The target is an arsenate reductase from Acidobacteriota, an enzyme of the family that reduces arsenate to arsenite; the chain used here may be a single domain of it. The binder is a 64-residue minibinder. Every structure and every binding outcome described here is computed, not measured, so whether any of these designs really binds is unknown.

Target sequence: MLREKGAEFEEVDLNRGLSVEELDRLIGKRDYKLFLNSRNELYRERHMGEHPPSREEALRLMSENPNLIKRPILVKGREIVLGFDETAMTGLV

Starting binder sequence: SLIIINTLYETIPLSDSETLSIFPFFDDNDDRDKYLGAIVNRETGEVKLIFADSLDELFAKVRQ

Backbone model:
């Protein structure tokens, strides 16, 4: 969105959600379970902490239910901060 | 480049070179909603993060 000379910044609005392909690229080789929002109602109803879905099912569920995606997420290069962590987030910028 | 993935509330121009993007989030430690602001300077590429408990506080910090 804001790709200007000297500024390299992108905002991804979770109100629109993410596709399975976008989630696949975002997660990459990382543990997909870290991207699941454990405070989300669907997560709790299905006891995903004890019985995590497969990677394929998790990506589909997150795409269909954006609130299942842990937020905020900051990405810079290969570094990522999942959820609110002011120190980690500030250190990334 | 920095990518922020969150619920976007609003993007506001601050000047010819700076914009403010506002993201609400839930702080599990305080069990309440809060705000993240990202001020991007498109001429320098600099990004500054601001954390606030309310929109009023967020805008007050932007002016600092």
């Amino acid at each position: 969105m804001l790709r200007e000379k000297g500024a390299e910044f992108e905002e991804v609005d979770l109100n629109r959600g993410l596709s399975v392909e976008e989630l696949d690229r975002l997660i990459g080789k990382r543990d997909y379970k870290l991207f699941l929002n454990s405070r989300n109602e669907l997560y709790r109803e299905r006891h995903m902490g004890e019985h995590p879905p497969s990677r394929e099912e998790a990506l589909r569920l997150m795409s269909e239910n954006p609130n299942l995606i842990k937020r905020p997420i900051l990405v810079k290069g290969r570094e990522i901060v999942l959820g609110f962590d002011e120190t980690a987030m500030t250190g990334l910028v | 480049s920095l990518i922020i993935i969150n619920t976007l509330y609003e993007t506001i121009p601050l000047s010819d070179s700076e914009t403010l993007s506002i993201f609400p989030f839930f702080d599990d430690n305080d069990d309440r909603d809060k705000y993240l602001g990202a001020i991007v300077n498109r001429e320098t590429g600099e990004v500054k993060l601001i954390f606030a408990d309310s929109l009023d506080e967020l805008f007050a910090k932007v002016r600092q």

The site on the target combines two strand segments, Phe9 to Asp13 and Ile73 to Lys76, with a helical stretch around Glu86 to Leu92 and the loops between them. Its character changes from place to place. Phe9, Leu74, Met89, Leu92 and Val93 form a greasy area, Pro72 and Phe84 offer a second one, and Glu11, Arg39 and Arg71 bring charge.

The binder's first strand, residues 2 to 6, runs through the middle of this site. Its backbone hydrogen-bonds with target residues Glu8, Glu10, Val12 and Leu14 on one side and with Ile73 and Val75 on the other. Strands 3, 4 and 5 of the binder add side chains around it, among them Phe25, Ala38 and Leu49. The starting design is the first template, and each variant is compared with the template of the moment.

## Variant 1: Thr11Val

Thr11 lies on the binder's second strand, where its side chain hydrogen-bonds to the target's Glu11. The mutation keeps a similar size and shape but removes the hydroxyl.

The variant ranks higher in predicted binding and becomes the new template. Val11 now only grazes Glu11, while the binder's Ser21 adds packing against that same residue; Leu8 loses a backbone hydrogen bond to Asn15. Ser21 also still hydrogen-bonds to Glu11, so the threonine's polar contact was probably dispensable.

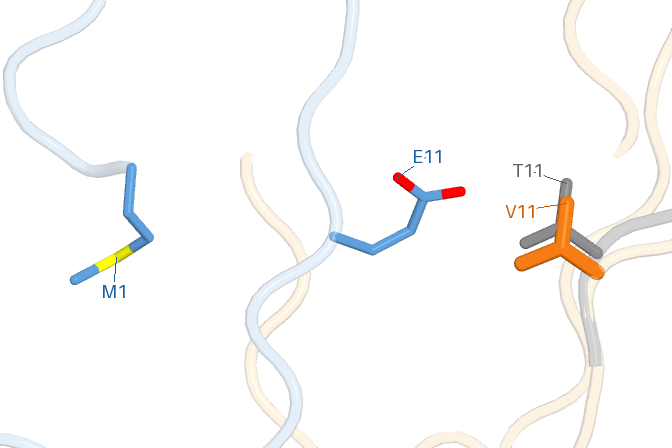
Thr11Val beside target residues Met1 and Glu11, with the old side chain in gray, the new one in orange and the target's residues in blue. Throughout, dashed lines are the polar contacts of just the one model drawn; a bond that most other predictions lack is treated as absent in the text.

## Variant 2: Ile4Val

Ile4 sits in the binder's first strand. Its side chain rests on the target's Phe9 and Leu74, and its backbone pairs with Glu10 and Val12. The mutation trims the side chain by one carbon.

This change also ranks higher, and Val4 is carried forward. The residue keeps all of its own contacts, and neighbors gain some: Leu2 reaches Leu92, while Phe23 and Val47 both reach Phe9. A plausible reading is that the smaller side chain lets the surrounding residues settle more closely on the greasy surface.

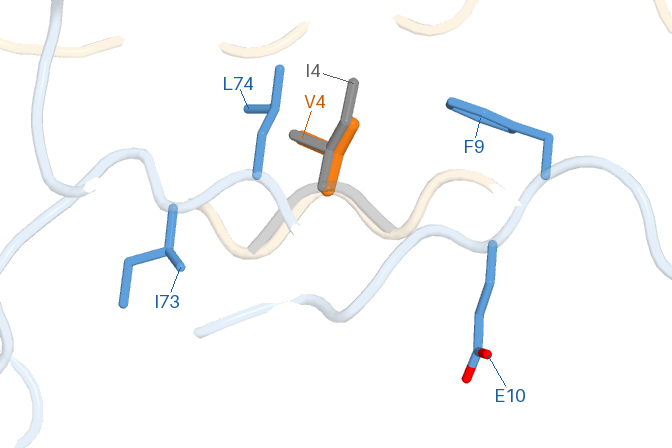
Ile4Val with target residues Phe9, Glu10, Ile73 and Leu74.

## Variant 3: Asn6Phe

Asn6 closes the first strand. Its backbone hydrogen-bonds with the target's Val12 and Leu14, and its side chain lies against Pro72. The mutation replaces a small polar group with a large aromatic ring.

The predicted interface ranks far lower, so the template keeps Asn6. Phe6 retains the backbone pairing and covers both Arg71 and Pro72, and Leu36 gains packing on Met89. In exchange, Phe25 leaves Pro72 and Ser1 loses its hydrogen bond to the backbone of Ala7. The bulky ring may be crowding Phe25 away from the proline.

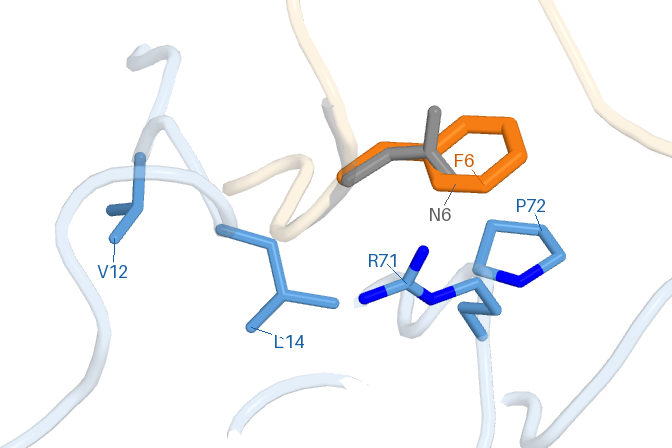
Asn6Phe with target residues Val12, Leu14, Arg71 and Pro72.

## Variant 4: Leu36Phe

Leu36, on the binder's fourth strand, makes only light contact with the target's Leu74 and Met89. Phenylalanine is larger and could reach further across this hydrophobic patch.

The ranking is about level with the template, which is left unchanged. Phe36 does pack on Pro72 and Met89, but Phe25 gives up its contact with Pro72, and Asp31 loses a salt bridge with Arg39. The likeliest account is a trade, with new aromatic contact offset by what is lost nearby.

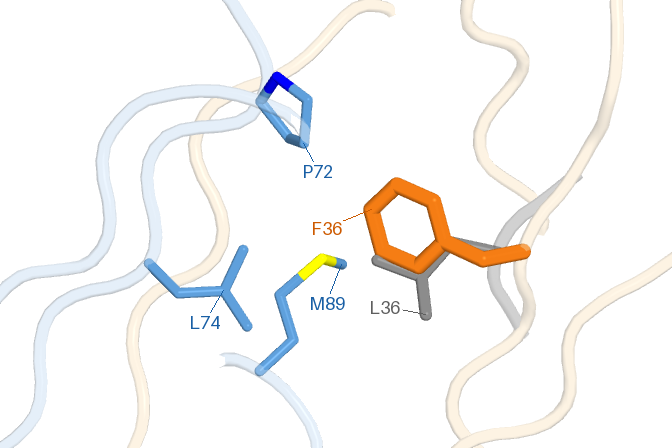
Leu36Phe with target residues Pro72, Leu74 and Met89.

## Variant 5: Phe25Ala

Phe25 projects from the third strand onto the target's Pro72 and Phe84. Alanine removes the whole ring and leaves a single methyl group.

The variant ranks far lower, and Phe25 stays in the template. Ala25 still touches Pro72 and Phe84, but with much less surface. Around it, Asp28 swaps its packing and salt bridge with Arg39 for a salt bridge with Lys70, Lys34 moves onto Phe84, and Leu8 leaves Glu11. The loss of hydrophobic surface probably accounts for much of the drop.

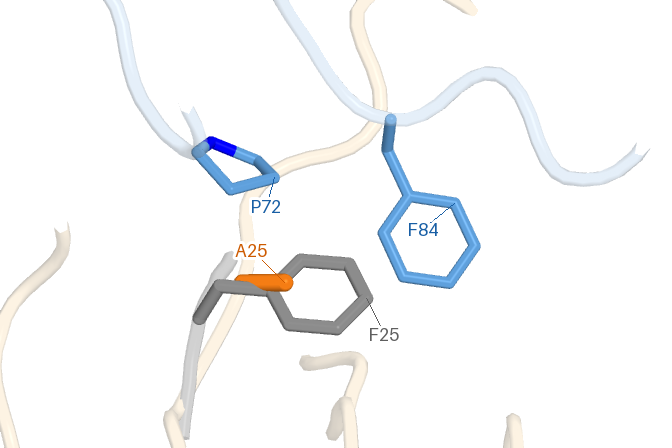
Phe25Ala with target residues Pro72 and Phe84.

## Variant 6: Leu2Tyr

Leu2 starts the first strand. Its backbone pairs with the target's Glu8 and Glu10, and its side chain sits among Phe9, Leu74 and Leu92. Tyrosine is larger and brings a hydroxyl.

Here too the design ranks far lower, and Leu2 is kept. The backbone pairing survives, and Tyr2 gains a hydrogen bond to Lys76 along with packing on Lys76 and Val93. It gives up Leu74 and Leu92, however, while Val4 loses Leu74, Leu8 loses Glu11 and Ser1 loses its hydrogen bond to the backbone of Ala7. The new polar contact probably does not repay the lost hydrophobic ones.

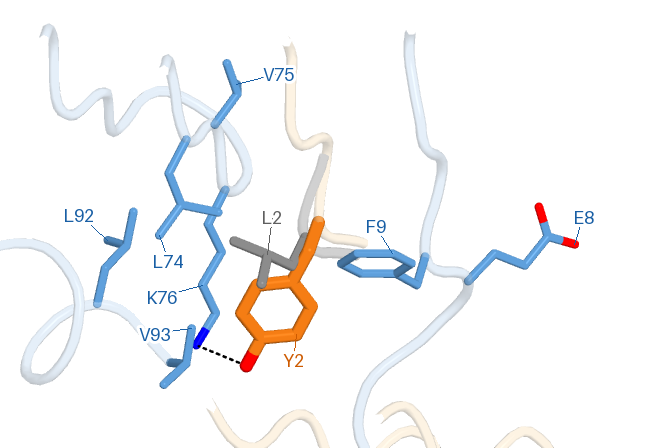
Leu2Tyr with target residues Glu8, Phe9, Leu74, Val75, Lys76, Leu92 and Val93.

## Variant 7: Thr7Asn

Thr7 sits in the loop just after the first strand, in slight contact with the target's Asp13, Leu14, Asn15 and Arg71. The mutation exchanges a hydroxyl for an amide.

Predicted binding ranks higher, and Asn7 joins Val11 and Val4 in the template. Asn7 hydrogen-bonds to both Asn15 and Arg71 and packs on Asn15, while the neighboring Asn6 now also lies against Arg71. An amide is well suited to polar surroundings like these, which likely explains the gain.

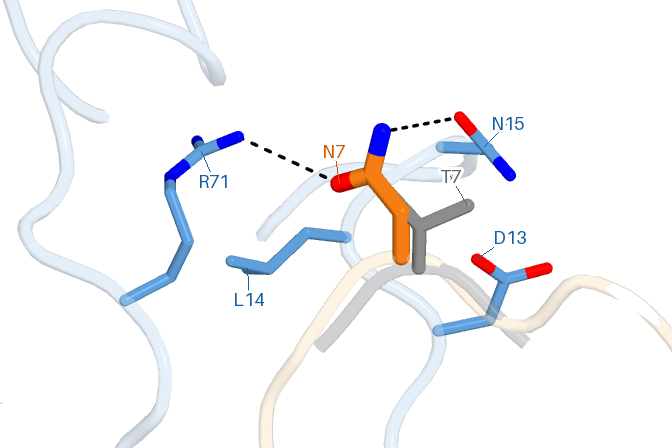
Thr7Asn with target residues Asp13, Leu14, Asn15 and Arg71.

## Variant 8: Phe26Trp

Phe26, on the third strand, packs on the target's Arg39. Tryptophan keeps the aromatic character and adds size.

Nothing much moves: the variant ranks about the same, and Phe26 remains. Trp26 packs on Arg39 just as the phenylalanine does, with no other notable change in contacts. Either flat aromatic ring seems able to cover the arginine, and the extra size brings no visible benefit.

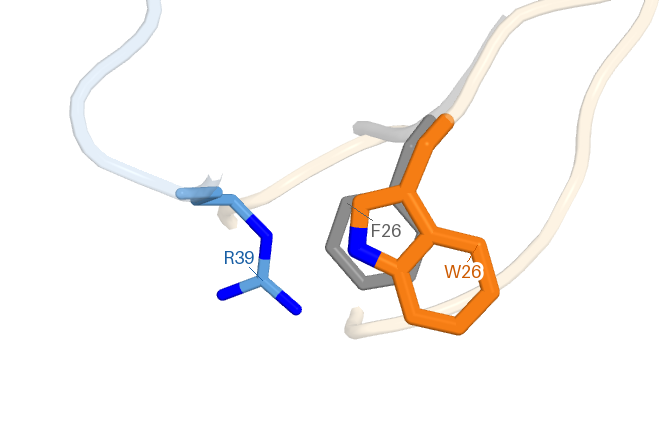
Phe26Trp with target residue Arg39.

## Variant 9: Ile5Tyr

Ile5 is in the middle of the first strand. It packs on the target's Val12, Leu14, Leu26 and Ile73, and its backbone pairs with Ile73. Tyrosine is a much larger replacement.

The outcome is again close to level, and the template keeps Ile5. Tyr5 holds every earlier contact and adds Leu18 and Val75, while Ile3 gains packing on Glu10. Meanwhile Asn6 loses its packing on Arg71, and Asn7 its hydrogen bond to Asn15. The wider hydrophobic reach may simply be balanced by the weakened polar contacts next door.

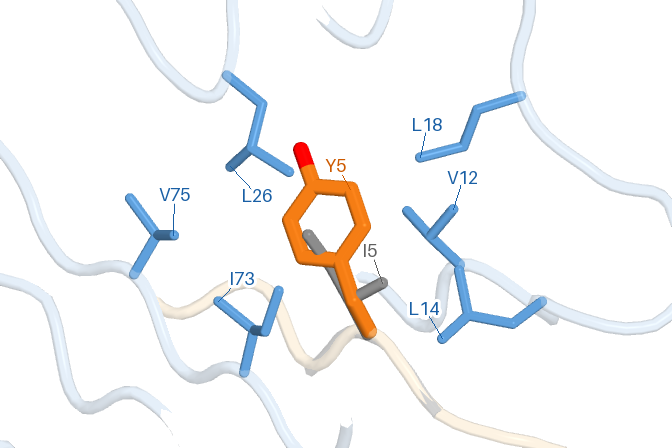
Ile5Tyr with target residues Val12, Leu14, Leu18, Leu26, Ile73 and Val75.

## Variant 10: Phe26Tyr

Position 26 is changed again, this time from phenylalanine to tyrosine, which keeps the ring and adds a hydroxyl. The template's Phe26 still packs on the target's Arg39.

This version ranks about the same as the template, which does not change. Tyr26 packs on Arg39 and makes no hydrogen bond there. As with tryptophan, the aromatic face appears to be what counts at this position, and the hydroxyl adds nothing evident.

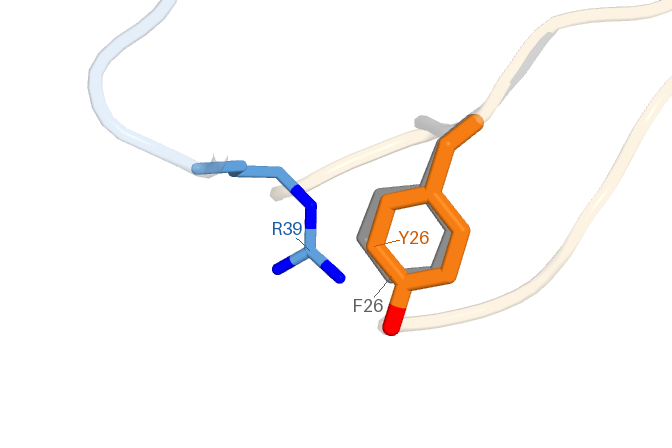
Phe26Tyr with target residue Arg39.

## Variant 11: Leu49Val

Leu49, on the fifth strand, packs on the target's Met89 and Val93. Valine is shorter by one carbon.

The design ranks far lower, and Leu49 stays. Val49 still meets Val93 but no longer reaches Met89. Leu2 shifts its packing from Leu92 to Val93, and Ile3 gains Glu10. The shorter side chain probably leaves the surface around Met89 poorly filled.

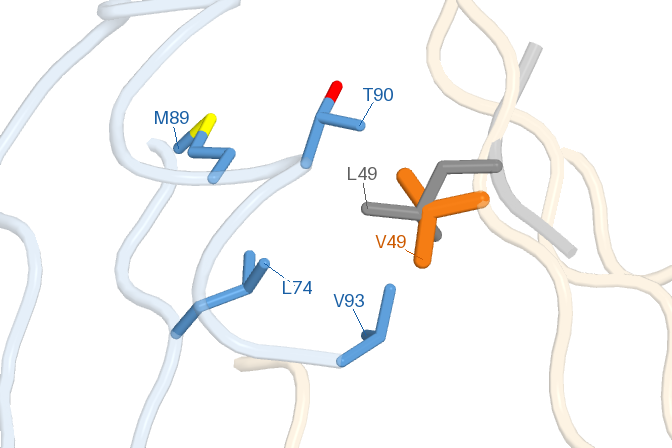
Leu49Val with target residues Leu74, Met89, Thr90 and Val93.

## Variant 12: Val47Ile

Val47, also on the fifth strand, packs on the target's Phe9 and Val93. Isoleucine is one carbon larger and equally hydrophobic.

The two versions rank about equally, so Val47 is retained. Ile47 touches the same pair of residues, and no other contact changes notably. The added carbon seems to be accommodated without finding anything new to cover.

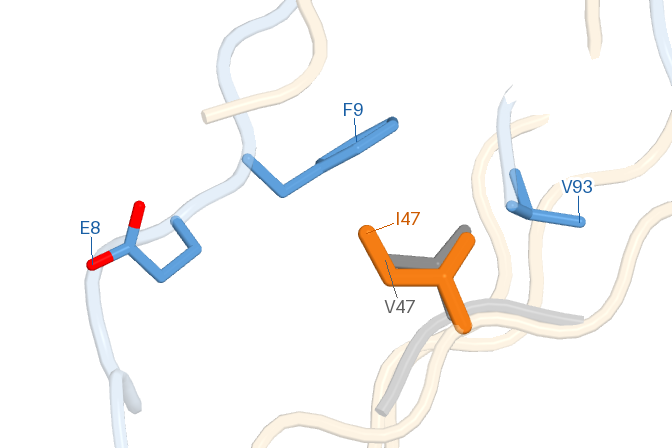
Val47Ile with target residues Glu8, Phe9 and Val93.

## Variant 13: Glu43Pro

Glu43 lies in the loop between the fourth and fifth strands, barely in contact with the target's Lys5. Proline removes the charge and stiffens the backbone.

Its ranking is about the same, and the template keeps Glu43. Pro43 has no steady contact with the target. Arg42 next to it gains a salt bridge with Glu11, while Leu2 loses its packing on Leu92. The original contact was so slight that losing it probably matters little.

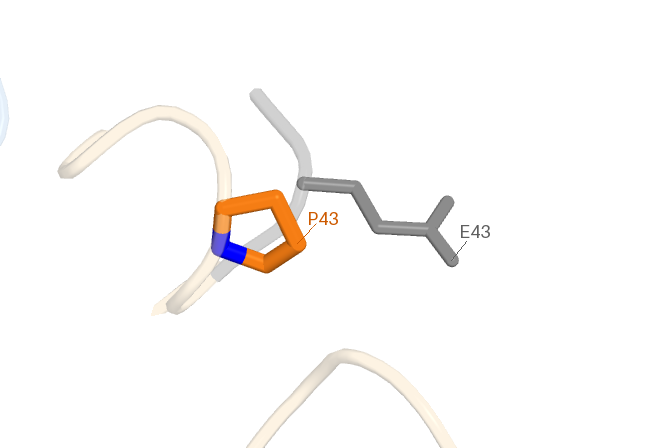
Glu43Pro, where no target residue is close enough to be drawn.

## Variant 14: Ala38Val

Ala38, on the fourth strand, packs its small side chain on the target's Phe9. Valine adds bulk at the same spot.

The variant ranks far lower, leaving Ala38 in place. Val38 still packs on Phe9, but Leu2 loses Leu92, and Asn7 loses its hydrogen bonds to both Asn15 and Arg71. The space against Phe9 may be too tight for a larger side chain, although the contacts alone do not show how the effect reaches Asn7.

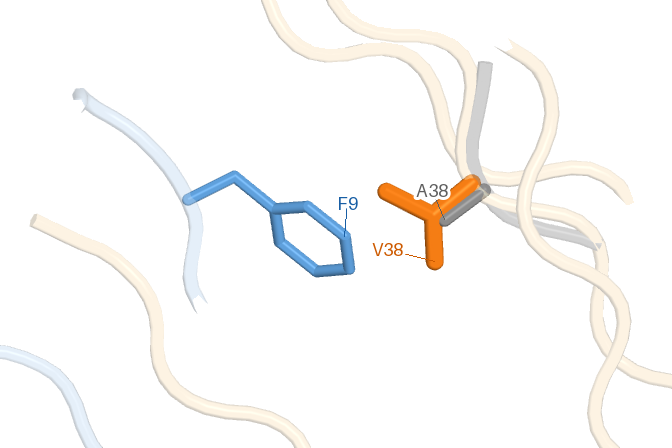
Ala38Val with target residue Phe9.

## Variant 15: Asn6Gln

Position 6 is changed a second time. In the current template, Asn6 packs on the target's Arg71 and Pro72 while its backbone pairs with Val12 and Leu14. Glutamine keeps the amide and lengthens the side chain.

The design ranks lower, and Asn6 remains. Gln6 keeps all of the direct contacts, but Phe25 comes off Pro72 and Phe26 comes off Arg39. Since Phe25 also left Pro72 when phenylalanine was at position 6, extra length here may disturb the neighboring aromatic.

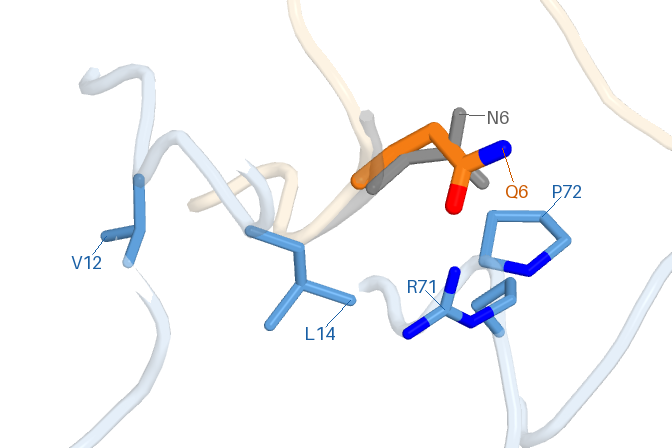
Asn6Gln with target residues Val12, Leu14, Arg71 and Pro72.

## Variant 16: Asp27Val

Asp27, at the end of the third strand, packs on the target's Phe84. Valine replaces its negative charge with a hydrophobic group.

The result ranks lower, so Asp27 is kept. Val27 still packs on Phe84, but Asn6 loses Arg71 and Phe26 loses Arg39. The contacts at position 27 itself do not explain the drop; losing a negative charge in a region with basic target residues is one possible factor.

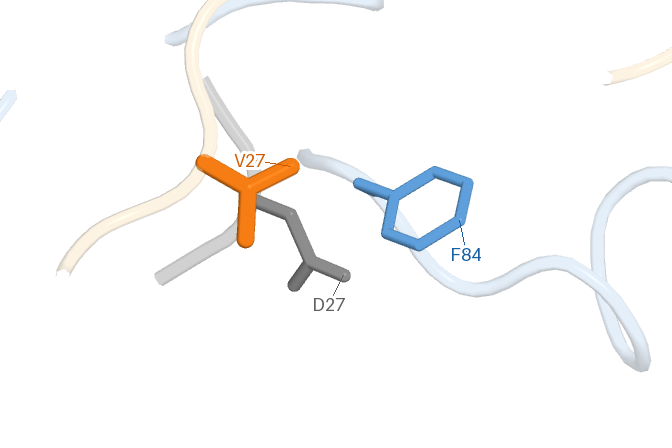
Asp27Val with target residue Phe84.

## The final design

The best design carries Thr11Val, Ile4Val and Thr7Asn, and it ranks far higher than the starting design in predicted binding. Each mutation was an improvement when added on its own to the template of the time.

Final binder sequence: SLIVINNLYEVIPLSDSETLSIFPFFDDNDDRDKYLGAIVNRETGEVKLIFADSLDELFAKVRQ

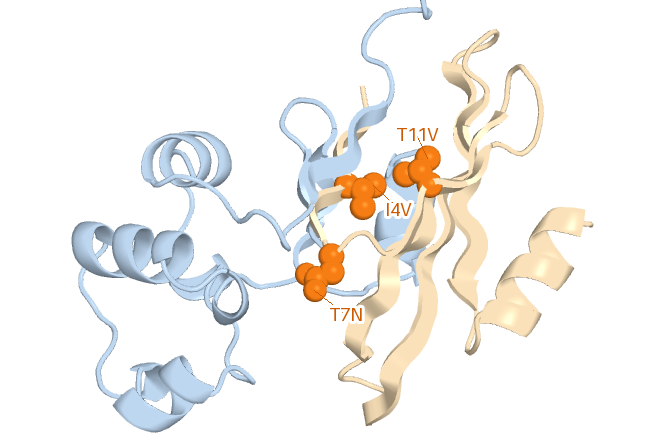
The whole final complex, with the target in pale blue, the binder in pale orange and the side chains that differ from the start as orange spheres.

## What this target wants from a binder

The predictions favor a first strand that pairs with both target strands and carries well-fitted hydrophobic side chains. Leucine at position 2 suits the surface formed by Phe9, Leu74 and Leu92 better than tyrosine does, and valine at position 4 is preferred to isoleucine. Position 5 accepts isoleucine or tyrosine about equally.

Around that strand, size matters. Position 25 needs a large hydrophobic group such as phenylalanine over Pro72 and Phe84, and position 49 needs leucine's length to reach Met89. Position 38 needs something as small as alanine against Phe9. Position 26 takes any of the three aromatics tried over Arg39.

The polar edge has its own demands. Asparagine at position 7 answers Asn15 and Arg71, and asparagine at position 6 ranks above both a longer amide and a bulky ring. At position 11, valine does better than threonine while Ser21 still serves Glu11. Aspartate is preferred to valine at position 27, for reasons that remain unclear.

Positions 36, 43 and 47 tolerate the single substitution tried at each, so they offer less leverage. What the predictions advise against is trimming the large side chains at 25 and 49, adding bulk at 6 or 38, and giving up hydrophobic contact at position 2 for a polar one.